User: Target, a cyclic nucleotide-binding domain-containing protein from Acidobacteriota: MGKMALIEKVLFLQNVELLSQLSPEQLSRIALITRETEMPRGKVIFREKERSDSLYVIVEGKVALESNGERILVAGEREAIGTWALLDDEPMLLTATVTEDARLLEIPREDFYDLLADHSEVMQNIFHALVRRIRKLIEK

Starting minibinder: MTEELRKEAREAFEKLKKRYDEVEDKGEDAEDEADELAIKLIRTVLQVLLEAAEVGDEELFDEAYRFGETFLKEWRRRRRRRRR

Modelled complex:
Amino acid sequence: MGKMALIEKVLFLQNVELLSQLSPEQLSRIALITRETEMPRGKVIFREKERSDSLYVIVEGKVALESNGERILVAGEREAIGTWALLDDEPMLLTATVTEDARLLEIPREDFYDLLADHSEVMQNIFHALVRRIRKLIEK
Amino acid sequence: MTEELRKEAREAFEKLKKRYDEVEDKGEDAEDEADELAIKLIRTVLQVLLEAAEVGDEELFDEAYRFGETFLKEWRRRRRRRRR
């Protein structure tokens, strides 16, 4: 499994709901700043109450999102995690632990903030995506 | 429990919204500050949504959601007026 080319990242990111309303230019900007990383089962990506410098999009694998050690939901392919901290400087709301060997695209928080500041209509999509995740918490 | 959460949430929303309106009314020199407040306000709404979901307070959840949606429409409208 080789590294994704820029165009492959753009095509993948188009299918990420959080990013679904971004223009091809915006998606290309995100793709240029992403770092592809692999994390084995059991790896903790970030912990609740700690800061994270990045959000992550899952290319393959699964990640459990937990609060106080209790599993709230499982994120899989095409889903973003760690987006809560990107809204301000406050700590993560959930702990993210890899449950199936994962390949991720890491998006630095500061660069993502630049997108939000320039494109406030993107925030509505982010808001709705996060609300859907919260609704899944209720349904579980 | 839930009445205390509702009171705290409404006070937080009102405080942040008032701050945002005051800063936005200052004009071009405060646009970055207004955007920072807008992001903080949405973060606070999301935190309240999560808390309401955890305790099962559907009324607070719906109230916070409507507040967030209404504010996002306002923020987008005001930003469009800045940039054409």

Where do they meet?

Model: Binder helices 2 and 3 lie against a mostly helical site. The target offers a hydrophobic stretch through M123, F127, L130, V131, I134 and I138, bordered by a loop carrying D88 and E90 and by the turn around A117 and D118. W84 and all higher-numbered residues belong to the target, and every mutation is in the binder. Structures and outcomes are all computed, with no experiment behind them.

User: Each step is compared with the template, the best design so far. What comes of I to Y at position 39, L to E at 49 and R to Q at 79?

Model: Predicted binding is greatly reduced, with no reliable placement of the binder. L49 lies against target F127, an awkward neighbour for a charge, and R79 hydrogen-bonds to the backbone of A117 and D118. Either mutation, or the bulkier Y39, could be responsible.

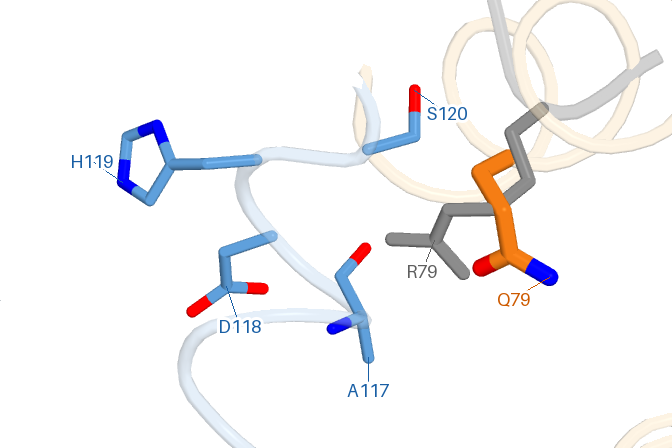
R to Q at position 79 near target A117 and D118, with the old side chain gray, the new one orange and target residues blue. These views use one predicted model apiece and draw its polar contacts as dashes; a bond that most other predictions lack is treated as absent in the text.

User: R to K at position 43 and L to V at 46?

Model: This comes out behind in the prediction. K43 gives up the salt bridge to target D88 and rests against E90. V46 keeps F127 and L130 but trades L87 for W84, perhaps filling that hydrophobic space less well.

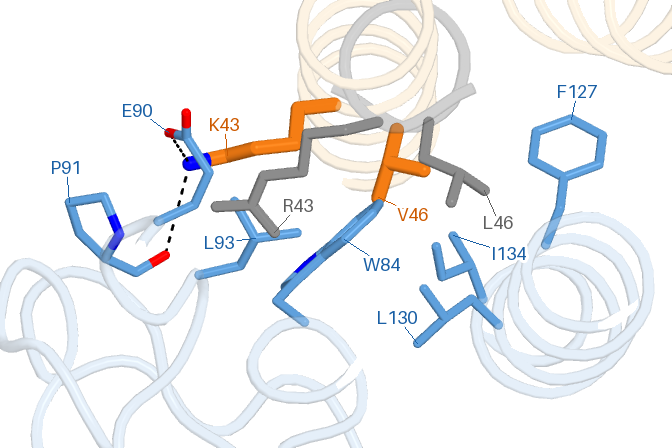
R to K at position 43 and L to V at 46, near target W84, E90, F127 and L130.

User: I to V at position 39 and R to K at 79?

Model: The modelled interaction gets stronger, making this the template. Where I39 only grazes target M123, V39 sits against Y113 and A117, and K79 preserves the backbone hydrogen bonds. Binder D35 and W75 also reach A117, suggesting a closer fit at this end, though neither mutation is isolated.

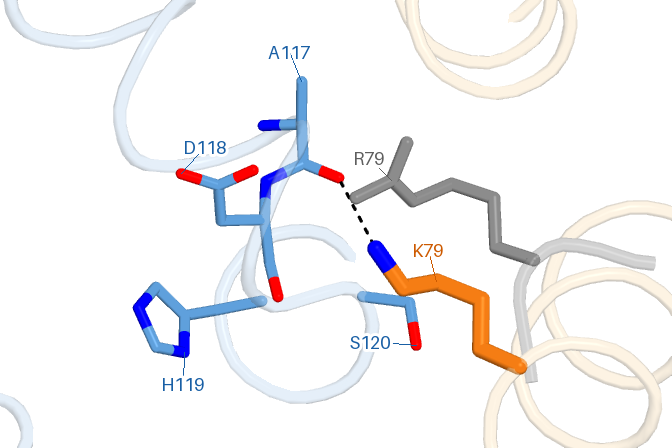
R to K at position 79, beside target A117 and D118.

User: F to Y at position 61, D to G at 62 and Y to I at 65?

Model: Together they are expected to hurt. Y61 keeps target I134 but loses V131 and R135, G62 drops a marginal contact, and I65 merely skims F127 and V131, which Y65 covers. Thinner coverage of the hydrophobic stretch is a plausible cause.

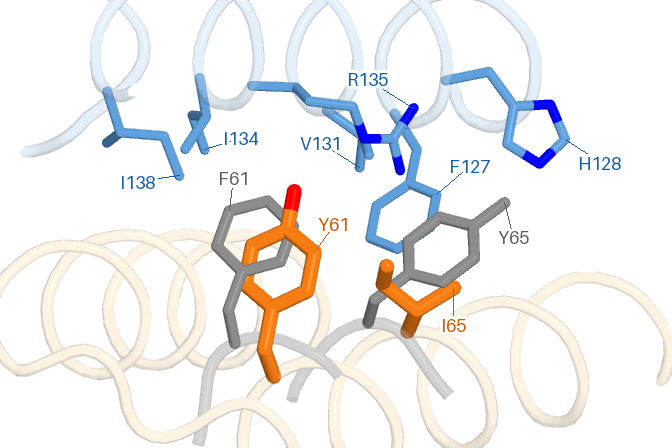
F to Y at position 61 and Y to I at 65, near target F127, V131, I134 and R135.

User: K to I at position 79 and R to K at 83?

Model: The variant falls far behind in the prediction. Isoleucine's side chain cannot hydrogen-bond to the backbone of target A117 and D118, and binder D35 and V39 lose A117 too. Position 83 hardly participates, so 79 is the likelier cause.

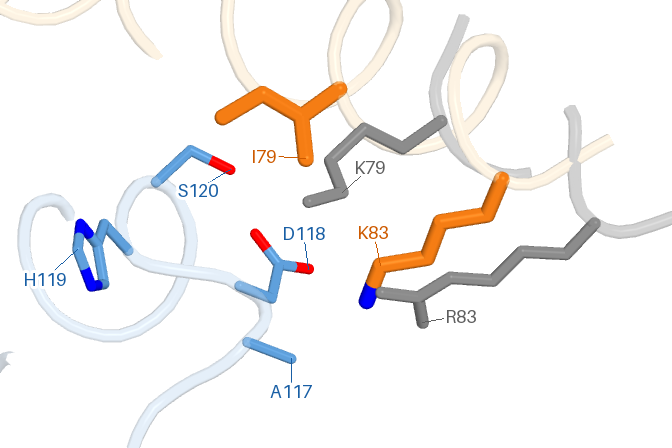
K to I at position 79 and R to K at 83, near target D118 and S120.

User: L to D at position 46 and L to V at 49?

Model: The pair is predicted to be very harmful, and no dependable complex emerges. L46 nestles among target L87, F127 and L130, where burying aspartate would probably be costly. Valine may also be too short to reach F127.

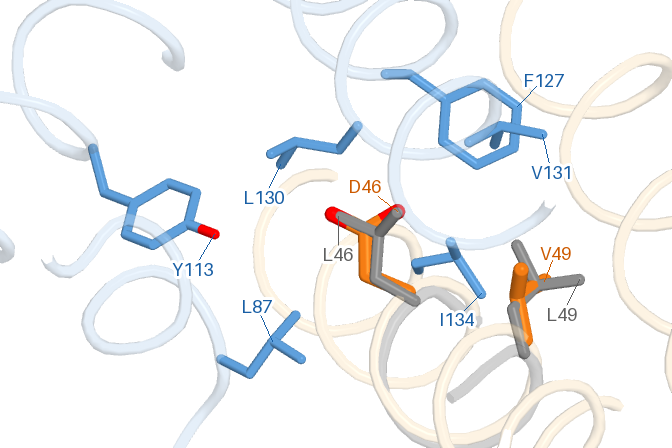
L to D at position 46 and L to V at 49, overlaid on the earlier pose near target L87, F127 and L130.

User: D to A at position 35, R to F at 43 and K to R at 79?

Model: Predicted binding is essentially unchanged, so the template stays. F43 exchanges salt bridges with target D88 and E110 for hydrophobic contact with L86, L87, L116 and M123, possibly an even trade. A35 still meets A117, and R79 still bonds to its backbone.

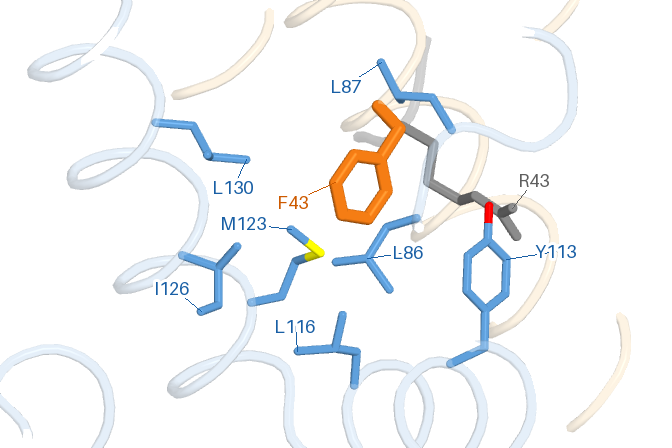
R to F at position 43, among target L86, L87, L116 and M123.

User: I to P at position 42 and Q to M at 47?

Model: These are expected to hurt badly, leaving the binder's placement uncertain. Proline likely distorts helix 2 where it meets target M123, and methionine cannot replace the hydrogen bond from Q47 to E90.

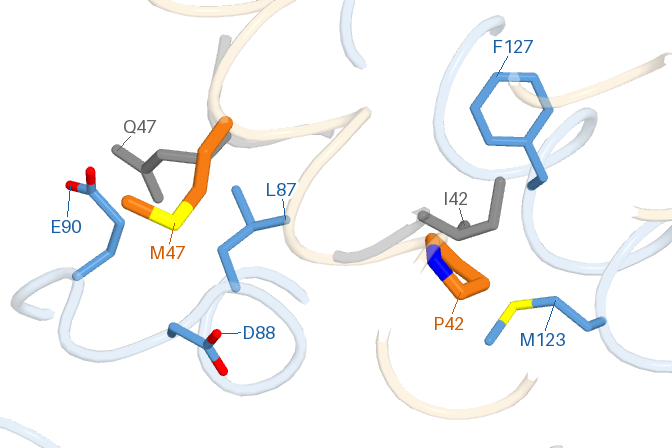
I to P at position 42 and Q to M at 47, overlaid on the earlier pose near target E90 and M123.

User: L to M at position 49, K to E at 73 and R to Q at 76?

Model: They are predicted to be harmless but no advance, so none is kept. M49 holds target F127 and adds V131, while E73 loses only a faint contact. Q76 lets go of S120 and E121 but retains the hydrogen bond to Q124.

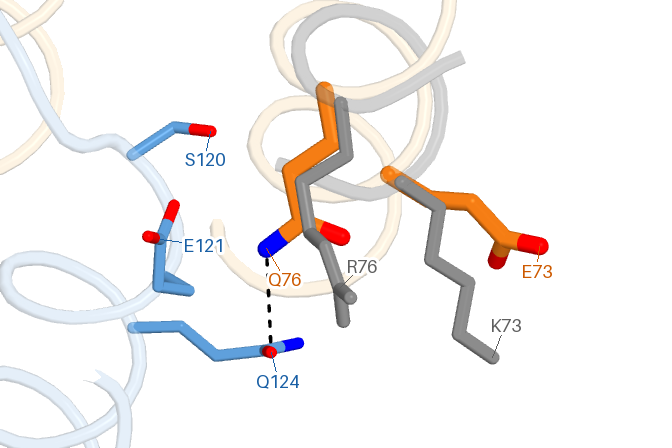
K to E at position 73 and R to Q at 76, near target E121 and Q124.

User: I to M at position 42, E to R at 58 and R to Q at 76?

Model: Predicted binding is improved, and this becomes the template. Flexible M42 spans target M123 and F127, R58 lays its long side chain against I138, and Q76 still bonds to Q124. Since Q76 also appears in the previous, neutral step, the gain may come from 42 or 58.

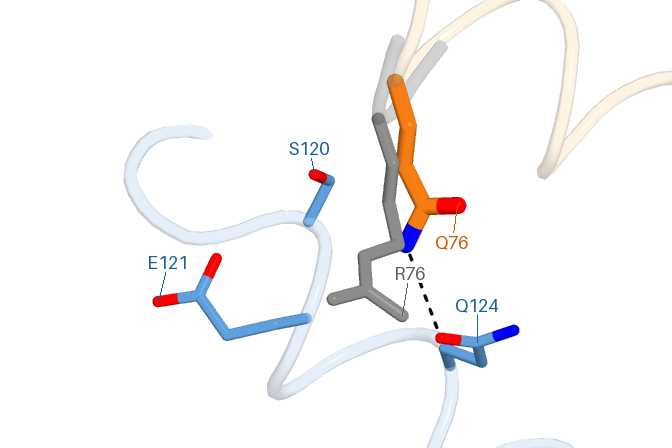
R to Q at position 76, near target S120, E121 and Q124.

User: K to E at position 18, L to M at 49 and R to Q at 84?

Model: The prediction is about level, and the template stands. Binder positions 18 and 84 make no lasting target contact. M49 again touches F127 and V131, so methionine seems an adequate substitute for leucine.

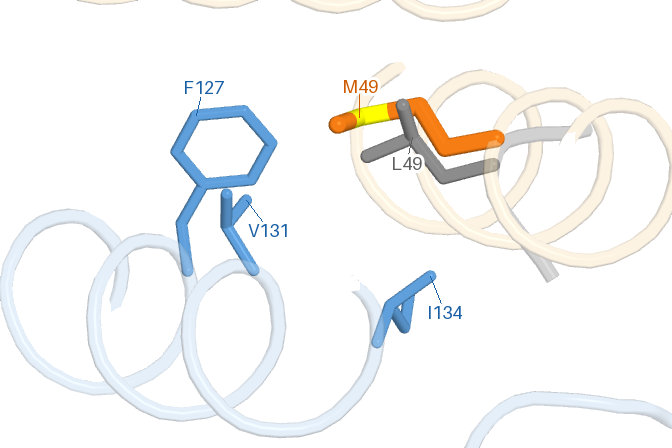
L to M at position 49, near target F127 and V131.

User: L to M at position 46, W to Y at 75 and K to M at 79?

Model: The modelled interaction gets much weaker, and the binder shifts. M46 loses target L87 and F127, the smaller Y75 loses A117, and M79 makes no backbone hydrogen bonds. The centre and one end apparently loosen together.

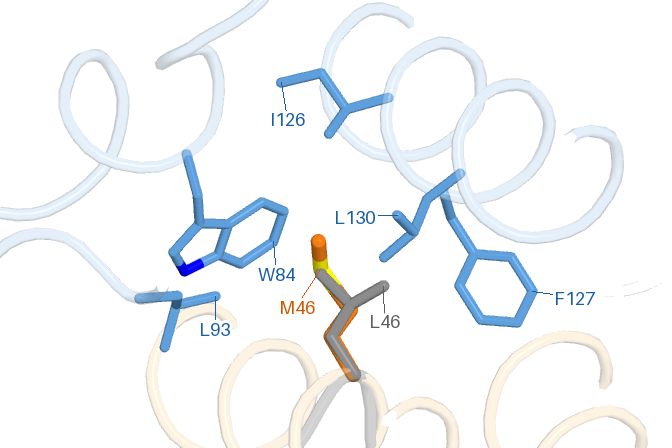
L to M at position 46 near target W84, F127 and L130, with the old binder overlaid on the new pose.

User: A to L at position 53, F to V at 61 and E to L at 69?

Model: This lands far behind in the prediction, without a credible bound arrangement. Leucine may crowd target L137 and I138 where A53 fits, valine offers I134 less surface than F61, and L69 cannot hydrogen-bond to H128.

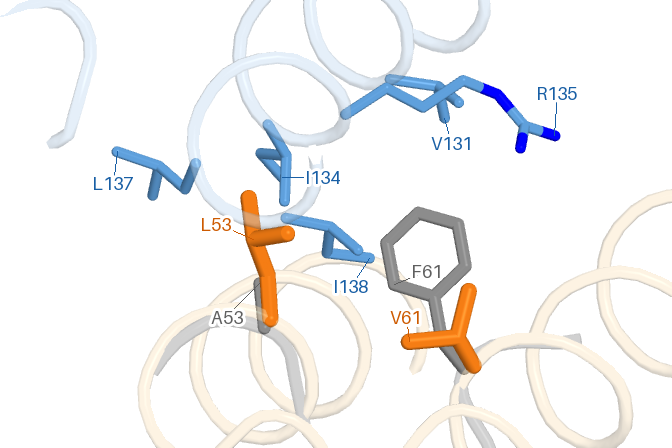
A to L at position 53 and F to V at 61, overlaid on the earlier pose near target I134, L137 and I138.

User: R to N at position 58, E to H at 69 and L to A at 72?

Model: Predicted binding is sharply reduced. N58 leaves target I138, H69 touches H128 without the hydrogen bond, and both H69 and A72 lose F127. A new backbone hydrogen bond between A72 and Q124 apparently cannot compensate.

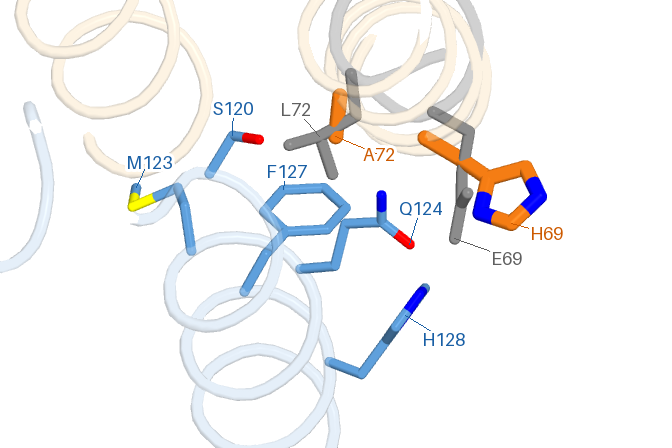
E to H at position 69 and L to A at 72, near target Q124, F127 and H128.

User: M to V at position 42 and L to G at 49?

Model: The combination is predicted to be harmful. V42 still meets target M123 and F127, but G49 loses F127. That points to glycine, which removes a hydrophobic side chain and tends to destabilize helices.

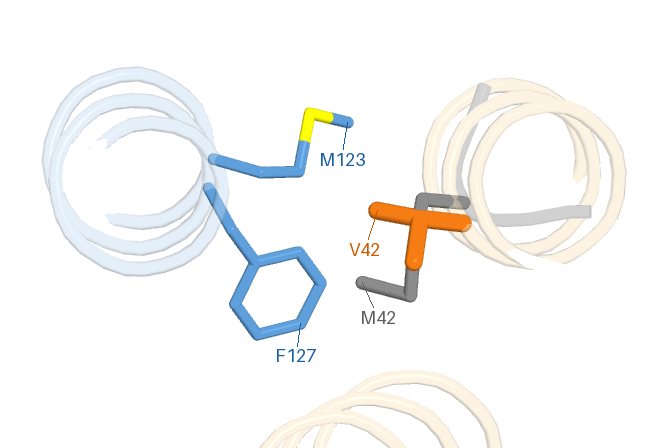
M to V at position 42, beside target M123 and F127.

User: D to N at position 35, V to F at 39 and R to E at 58?

Model: The modelled interaction weakens greatly. N35 drifts from target A117 and E58 leaves I138, yet F39 adds Y113 to its contacts with L116 and A117. The contacts do not explain so large a drop.

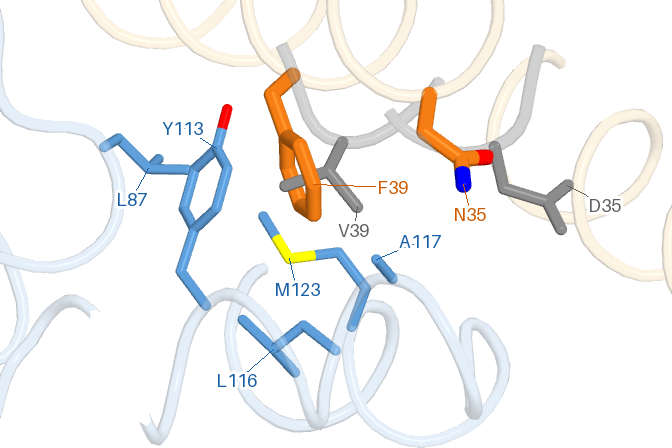
D to N at position 35 and V to F at 39, near target Y113, L116 and A117.

User: E to N at position 51, E to Q at 54 and G to L at 68?

Model: They are expected to hurt severely, with no trustworthy docking. Removing the charge of E51 beside target E90 should be benign, and E54 has no lasting contact. Suspicion falls on position 68, where leucine may collide with F127.

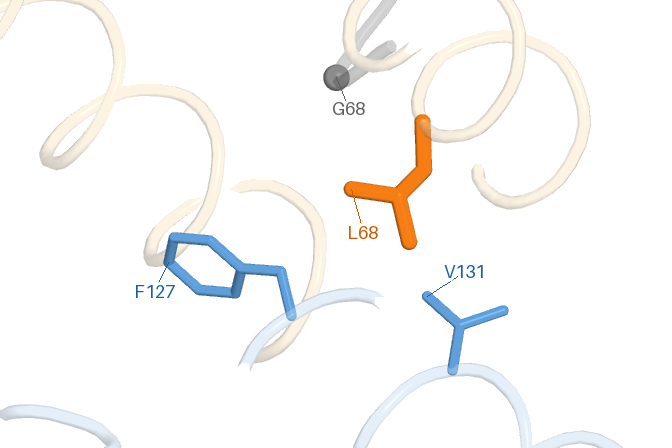
G to L at position 68, near target F127 and V131.

User: L to Y at position 50, F to D at 61 and L to I at 72?

Model: This comes out behind in the prediction. Y50 moves from target I134 to W84 and L93, and I72 trades F127 for M123. D61 forms a salt bridge with R135 but abandons I134 and I138, probably a poor exchange.

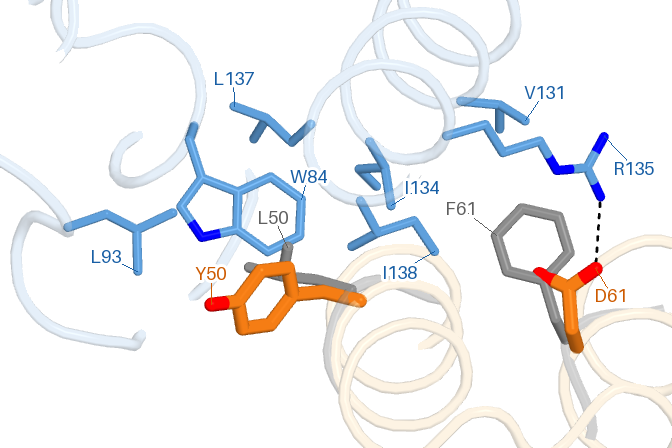
L to Y at position 50 and F to D at 61, near target W84, L93, I134 and R135.

User: Which design is best overall?

Model: The template carrying V39, M42, R58, Q76 and K79, which has a confidently modelled interface and is predicted to be far ahead of the start.

Final sequence: MTEELRKEAREAFEKLKKRYDEVEDKGEDAEDEADELAVKLMRTVLQVLLEAAEVGDRELFDEAYRFGETFLKEWQRRKRRRRR

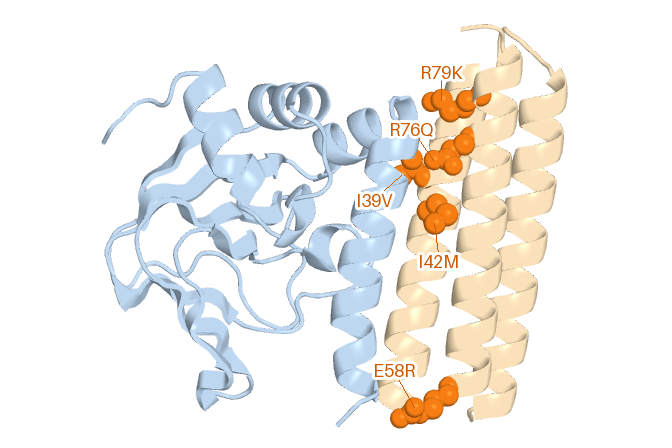
The final complex, with the target pale blue, the binder pale orange and side chains that differ from the start as orange spheres.

User: What does this target want from a binder?

Model: The predictions favor hydrophobic cover around target F127, from binder M42, L46, leucine or methionine at 49, Y65 and L72, with room left by G68. Toward I134 and I138, they favor aromatic F61, small A53 and long R58. Near A117, they favor compact V39, broad W75 and lysine or arginine at 79 to bond to the backbone. E69 and Q76 supply hydrogen bonds to H128 and Q124, while 43 appears to accept arginine or phenylalanine.

Because the mutations come in groups, individual preferences are inferences. The predictions argue against acidic residues at 46, 49 or 61, proline or glycine in the contacting stretch of helix 2, extra bulk at 39, 53 or 68, and an uncharged residue at 79.